# Substitutions in a minibinder against a Thomasclavelia cyclophilin-like protein

The target was a cyclophilin-like domain-containing protein from Thomasclavelia, and the sequence used may cover just one domain of it.

Target sequence: MIGYLVKQNIDKQGKEESKEMIKIKIEINGQMFLATLDDTPTSQALLEKLPMVLTMKELNGNEKFYNLEYSLPVTSQSVNQINKGDLMLFHDNCLVLFYQDFLSKYQYTRIGQIDDAGNINQIVGAGDLVVSFMKYRNGEENGNN

The site spanned several strands and their neighbouring loops. The target's strands supplied hydrophobic L59, F65, F90, C94 and V96, along with polar K57, E63 and N67. Its loops added H91 and the stretch from K105 to Y108.

Starting binder, 71 residues: QSVEEAKEKAEKKFKKLLNKLKKLGSKKFEKKLKKFFDTMLAKSSSAESYIILKDEVEKRGAYLIAEAKSQ

This is the structural model for those sequences.
Amino acid sequence: MIGYLVKQNIDKQGKEESKEMIKIKIEINGQMFLATLDDTPTSQALLEKLPMVLTMKELNGNEKFYNLEYSLPVTSQSVNQINKGDLMLFHDNCLVLFYQDFLSKYQYTRIGQIDDAGNINQIVGAGDLVVSFMKYRNGEENGNN
Amino acid sequence: QSVEEAKEKAEKKFKKLLNKLKKLGSKKFEKKLKKFFDTMLAKSSSAESYIILKDEVEKRGAYLIAEAKSQ
């Protein structure tokens, strides 16, 4: 048993020398962003659904959301601080992209965050937003200008 | 913040949200909110769990109301 674990780690170590975190591409209004996903069952399940193009709806001037027609794994917890570019799951099917910094009392399953989201609040607009989620290939440049 | 007070606040929040969905004519979303609340209520027994229930139904309701307005 320990021999299997060591052998598996050696094999993964060889592959892990590419050294990329779990990343996806997100396109909003012609701007391309990289996002880093937590290595969780929720994030892995979301990756299996990509690519996807969602018309996300507005709430409260700080989040865009979309109710998926399927469920993702849930590990809901209090997050307290929300930051621009946070990607989270509410309940088991509500995908949420946050675009403002604020304190929240609600529970979410964290999925990840846009790496450089400082301008996202300036580009998302007030209403419905078409957001493209795509797999990222290692070495690909960040599309955010 | 007794158990009963926390439960009553959660139920009051649910009823307010349900009434908003009724005013929007959204029977589909009313059913979704009620099912969500009933499922969470069945798992709630402590004051802390009822406080969480109130917050969860509040946020779920906000998403459903936003969807109903866009229909």
């Amino acid at each position: 048993m320990i021999g299997y674990l060591v052998k598996q780690n050696i094999d993964k170590q060889g592959k892990e020398e590419s050294k990329e975190m779990i990343k996806i591409k997100i396109e909003i209004n012609g701007q391309m962003f990289l996002a880093t996903l937590d290595d969780t069952p929720t994030s892995q399940a979301l990756l299996e659904k990509l690519p996807m193009v969602l018309t996300m709806k507005e709430l409260n001037g700080n989040e865009k959301f979309y109710n998926l027609e399927y469920s993702l794994p849930v590990t809901s917890q209090s997050v307290n601080q929300i930051n621009k570019g946070d990607l989270m799951l509410f309940h088991d099917n509500c995908l949420v992209l946050f675009y403002q910094d604020f304190l929240s009392k609600y529970q979410y399953t964290r999925i990840g965050q846009i790496d450089d989201a400082g301008n996202i609040n300036q580009i998302v607009g007030a209403g419905d937003l078409v957001v493209s989620f795509m797999k990222y290939r290692n070495g690909e440049e960040n599309g955010n200008n | 913040q007794s158990v009963e007070e926390a439960k009553e606040k959660a139920e009051k929040k649910f009823k307010k949200l349900l009434n908003k969905l009724k005013k929007l004519g959204s029977k589909k979303f009313e059913k979704k909110l009620k099912k969500f609340f009933d499922t969470m209520l069945a798992k709630s027994s402590s004051a802390e769990s009822y406080i969480i229930l109130k917050d969860e139904v509040e946020k779920r309701g906000a998403y459903l109301i936003a969807e109903a307005k866009s229909q």

The binder met this site almost entirely through its third helix, while F36 on its second helix touched target H91. Each variant was made from the best design so far and compared with it. All structures and outcomes were computed, so they describe predicted interface quality that no experiment has checked.

## K59M

Binder K59, on helix 3, formed a salt bridge with target E63 and lay against target F90 and Y106. With methionine there, the variant came out behind the starting design in the prediction. M59 still touched both rings, and binder Y63 gained a hydrogen bond to target Y108, but the salt bridge was gone. Methionine apparently replaced lysine's hydrocarbon stem without making up for its charge.

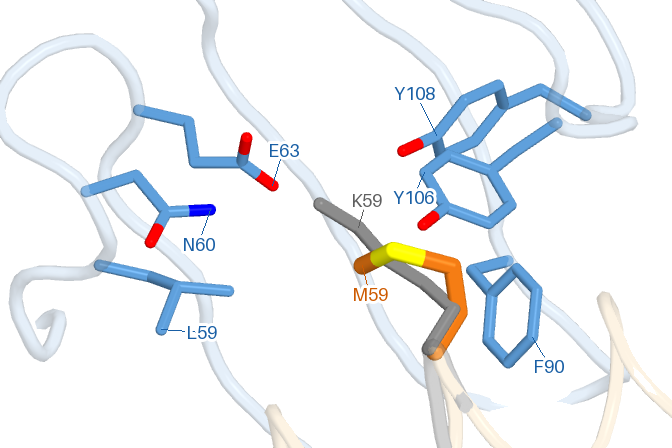
K59M, with the old side chain in gray, the new one in orange, and target residues including E63, F90 and Y106 in blue. These views use one predicted model apiece and draw its polar contacts as dashes; the text counts only contacts that most of the models share.

## E58D

On the same helix, binder E58 made a salt bridge with target K105 and a hydrogen bond to target Y106. Shortening it to aspartate put the variant far behind. D58 held no lasting contact with the target, and the binder's contacts around target F90 and H91 were rearranged. Since the charge was unchanged, the likely problem was reach: aspartate is one methylene shorter.

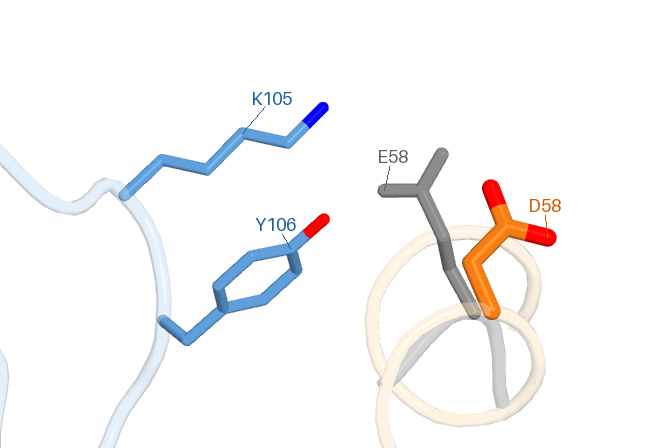
E58D beside target K105 and Y106.

## A62T

Binder A62, also on helix 3, rested against target L59. The threonine variant finished far behind in the prediction. T62 still touched that leucine, and binder E56 gained a hydrogen bond to the backbone of target Q107, so the contacts did not explain the result. A polar, β-branched residue may have suited both the helix and its hydrophobic neighbour poorly.

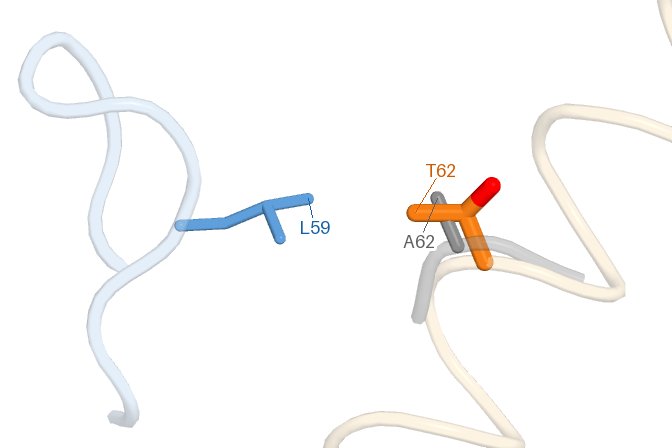
A62T next to target L59.

## R60Y

Binder R60 leaned from helix 3 onto target F90. Tyrosine in its place came out ahead, making R60Y the best design so far, and the substitution was carried forward. Y60 touched both F90 and H91 of the target, while binder E56 now met target Q107 and hydrogen-bonded to its backbone. A flat ring probably fitted the two target rings better than a flexible, charged arginine did.

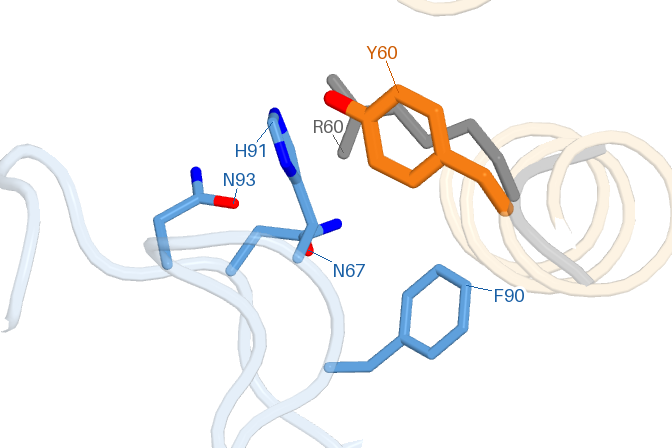
R60Y among target N67, F90, H91 and N93.

## T39E

Binder T39 sat on helix 2 without any persistent contact with the target. The glutamate variant came out about level with the R60Y design and was not kept. E39 did not engage the target either, which probably explains why the added charge mattered so little.

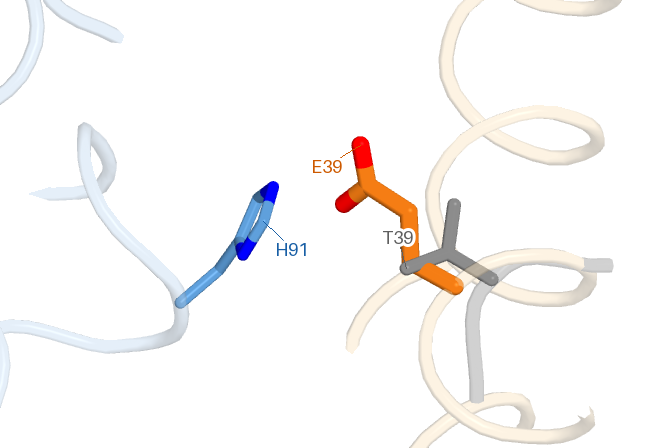
T39E, shown with target H91.

## A66F

Toward the end of helix 3, binder A66 touched target F65. The prediction placed phenylalanine far behind. F66 reached target L59 as well as F65, but binder A62 lost its contact with target L59, and binder Y63 no longer nestled against target E63. The large ring seems to have crowded its neighbours out of position.

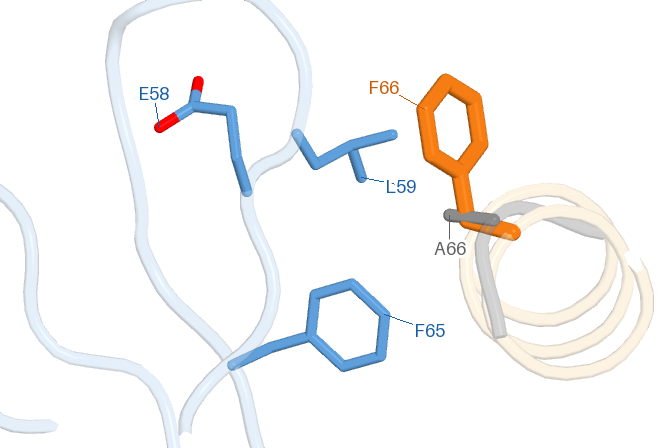
A66F near target E58, L59 and F65.

## E56K

In the R60Y design, binder E56 on helix 3 touched target F90 and Q107 and hydrogen-bonded to the Q107 backbone. Reversing its charge left the variant far behind. The binder adopted a different pose, in which K56 touched target H91, formed a salt bridge with target D92 and hydrogen-bonded to target N93. These new partners apparently did not compensate for leaving the original arrangement.

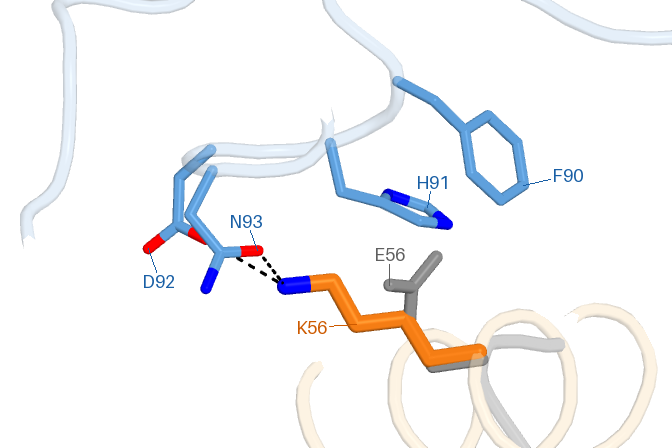
E56K with target F90, H91, D92 and N93, the old binder superimposed on the new pose.

## Y63N

Binder Y63, on helix 3, sat among target L59, E63, F65, F90, C94 and V96, and hydrogen-bonded to that glutamate. With asparagine, the design fell far behind in the prediction. N63 found no stable partner, and the binder docked differently. A small polar side chain could hardly cover this hydrophobic patch, which suggests that the ring had anchored the pose.

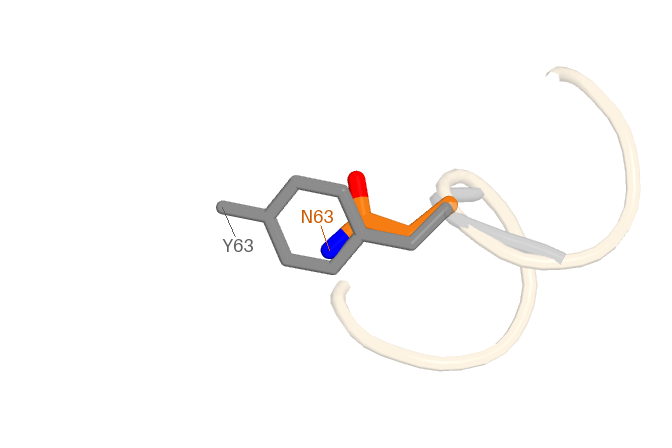
Y63N, with the old binder overlaid on the new pose and no target residue near enough to be drawn.

## E56T

Threonine was next to replace binder E56, which spanned target F90 and Q107. This variant came out behind the best design so far. T56 stayed against F90 but lost Q107, including the backbone hydrogen bond. It was probably too short to reach the loop.

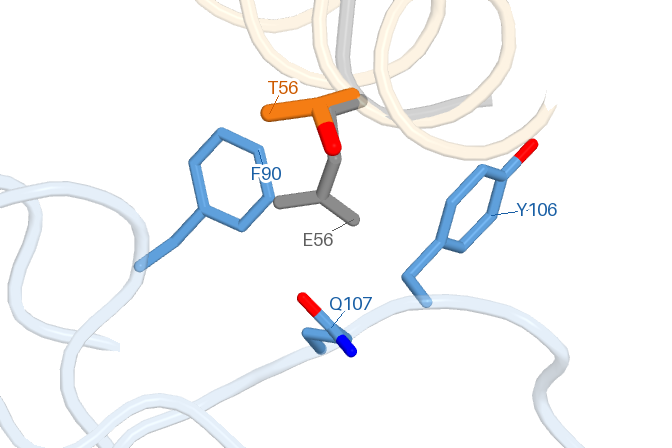
E56T alongside target F90, Y106 and Q107.

## Y63L

Leucine took the place of binder Y63, which covered the hydrophobic patch and hydrogen-bonded to target E63. The variant ended up behind. L63 retained target L59, F65, F90 and C94 but lost target E63 and V96, while binder K59 picked up target Y108. Hydrophobic bulk seemed enough to preserve the pose, which asparagine had not done, but tyrosine's length and hydroxyl likely completed the fit.

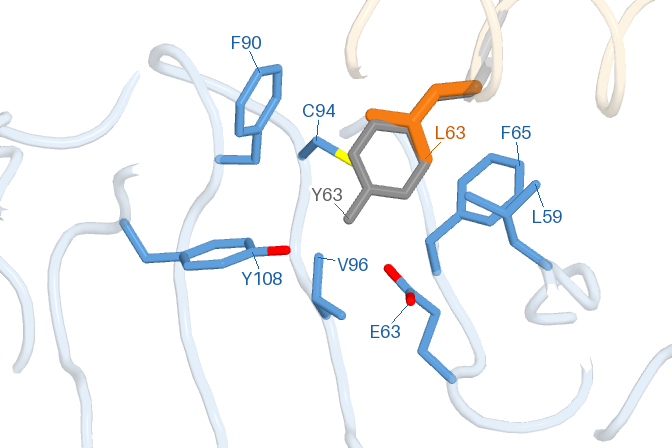
Y63L amid target L59, E63, F65, F90, C94, V96 and Y108.

## D55E

Binder D55, on helix 3, lay against target K105 and Y106 and formed a salt bridge with the lysine. Lengthening it to glutamate sent the design far behind in the prediction. E55 touched only Y106, and binder E56 lost its hold on target Q107. Binder K54 also ceased to sit near the like-charged target K105, evidently without sufficient benefit. The extra methylene probably misaligned this part of the helix with the loop.

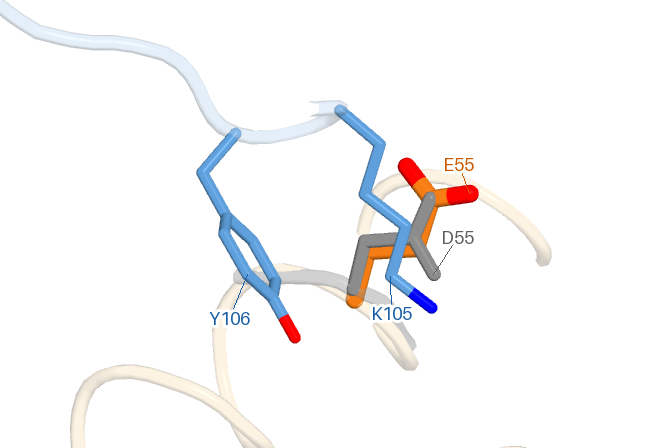
D55E facing target K105 and Y106.

## K59M with R60Y

Methionine was tried again at binder K59, now in the R60Y design, where the lysine still paired with target E63 and touched target F90 and Y106. This time the variant came out far behind. M59 again kept the rings and lost the salt bridge. Binder Y63 and E67 gained contacts with target Y108 and N67 respectively, while binder A62 parted from target L59. The missing charge pair was the likeliest cause in both backgrounds.

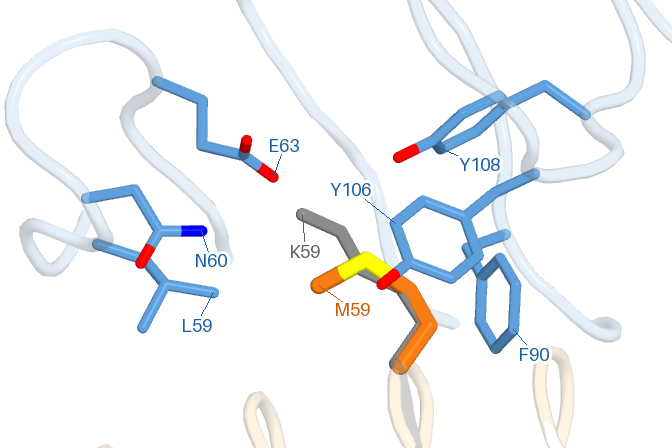
K59M in the R60Y design, with target residues including E63, F90, Y106 and Y108.

## E56W

Binder E56, with its contact to target F90 and its bond to the target's backbone at Q107, was changed to tryptophan. The prediction put this variant behind. W56 spread over target S76, F90, H91 and Q107 and made a hydrogen bond to Q107, though the original backbone bond was lost. Broader coverage apparently did not repay that loss.

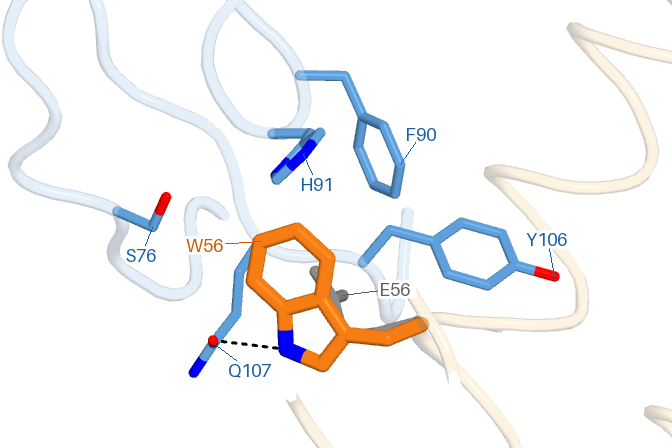
E56W with target S76, F90, H91, Y106 and Q107.

## E56R

Arginine replaced binder E56 at its position between target F90 and Q107. The design landed far behind. R56 kept F90 but exchanged Q107 for a hydrogen bond to target S76, and binder D55 lost its salt bridge with target K105. As with lysine, a long positive side chain found another partner, probably at the expense of the binder's grip on the loop.

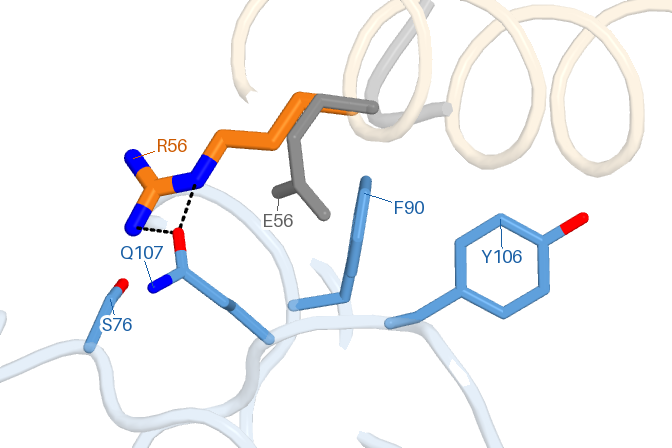
E56R near target S76, F90, Y106 and Q107.

## E56Q

Glutamine swapped the carboxylate of binder E56, the partner of target F90 and Q107, for an amide. The variant came out ahead in the prediction, and E56Q/R60Y became the best design so far. Q56 made the same contacts, including the backbone hydrogen bond, so these alone did not explain the gain. A neutral amide may have been easier to bury beside F90 than a charge with no salt bridge to the target.

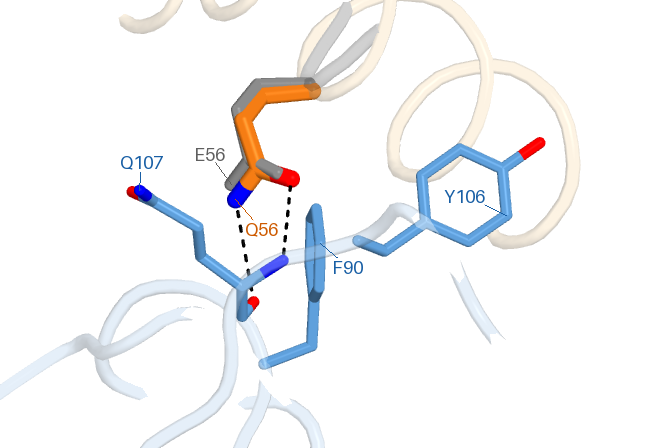
E56Q beside target F90, Y106 and Q107.

## Q56F

In the E56Q/R60Y design, binder Q56 touched target F90 and Q107 and bonded to the latter's backbone. Phenylalanine there came out far behind. F56 lay against target F90 and H91 and lost Q107 entirely. Its side chain cannot form conventional hydrogen bonds, so the result again pointed to the value of a polar link to the loop.

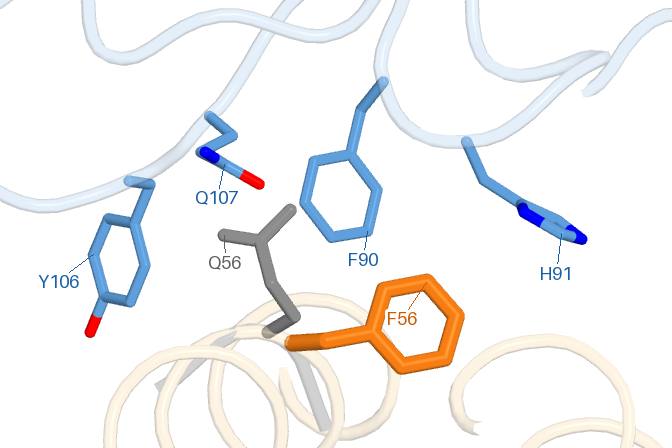
Q56F among target F90, H91, Y106 and Q107.

## A66V

Binder A66, in contact with target F65, was enlarged to valine. The variant ran roughly even with the best design so far, and alanine was retained. V66 touched target K57 as well as F65, and binder E67 settled against target N67. However, binder Y63 lost target V96, and binder S70 lost its hydrogen bond to target K57. The gains and losses plausibly cancelled.

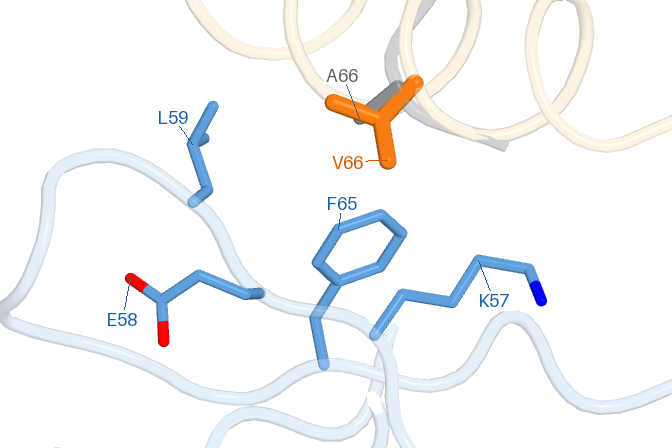
A66V with target K57, E58, L59 and F65.

## The final design: E56Q/R60Y

The best design overall was E56Q/R60Y. It came out far ahead of the starting design in the prediction, and its interface was modelled with confidence.

Final sequence: QSVEEAKEKAEKKFKKLLNKLKKLGSKKFEKKLKKFFDTMLAKSSSAESYIILKDQVEKYGAYLIAEAKSQ

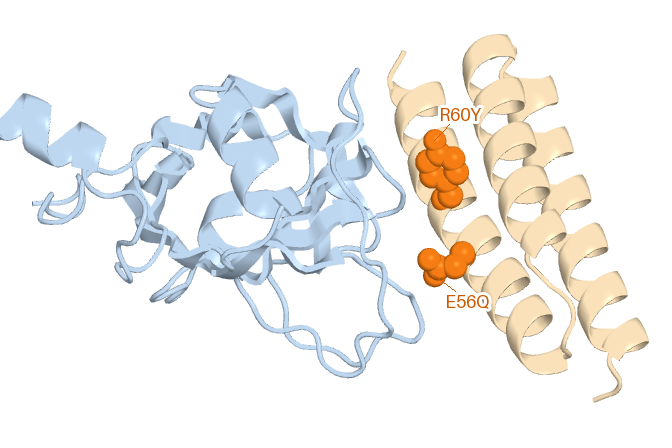
The whole final complex, with the target in pale blue, the binder in pale orange and the E56Q/R60Y side chains as orange spheres.

## What this target wants from a binder

The predictions favored a helix that laid aromatic residues on the target's hydrophobic strands. Binder position 63 did best as tyrosine, covering target L59, F65, F90, C94 and V96 and hydrogen-bonding to target E63 and Y108. Tyrosine was also preferred to arginine at binder position 60, against target F90 and H91. Small residues suited the positions nearby: alanine at binder position 62, and alanine or valine at 66.

Around that core, the predictions favored polar side chains of particular length and charge. Binder D55 and E58 both paired with target K105, and binder K59 paired with target E63. At binder position 56, glutamine was the best residue tried, reaching the backbone of target Q107 without carrying a charge. Binder F36, E67 and S70 also touched the target but were never varied, so their preferences remain unknown.

The predictions argued against exchanging aspartate and glutamate at binder positions 55 and 58, removing the charge at 59, or shrinking the side chain at 63. They also disfavored threonine at 62, a large ring at 66, and positive, aromatic or short side chains at 56.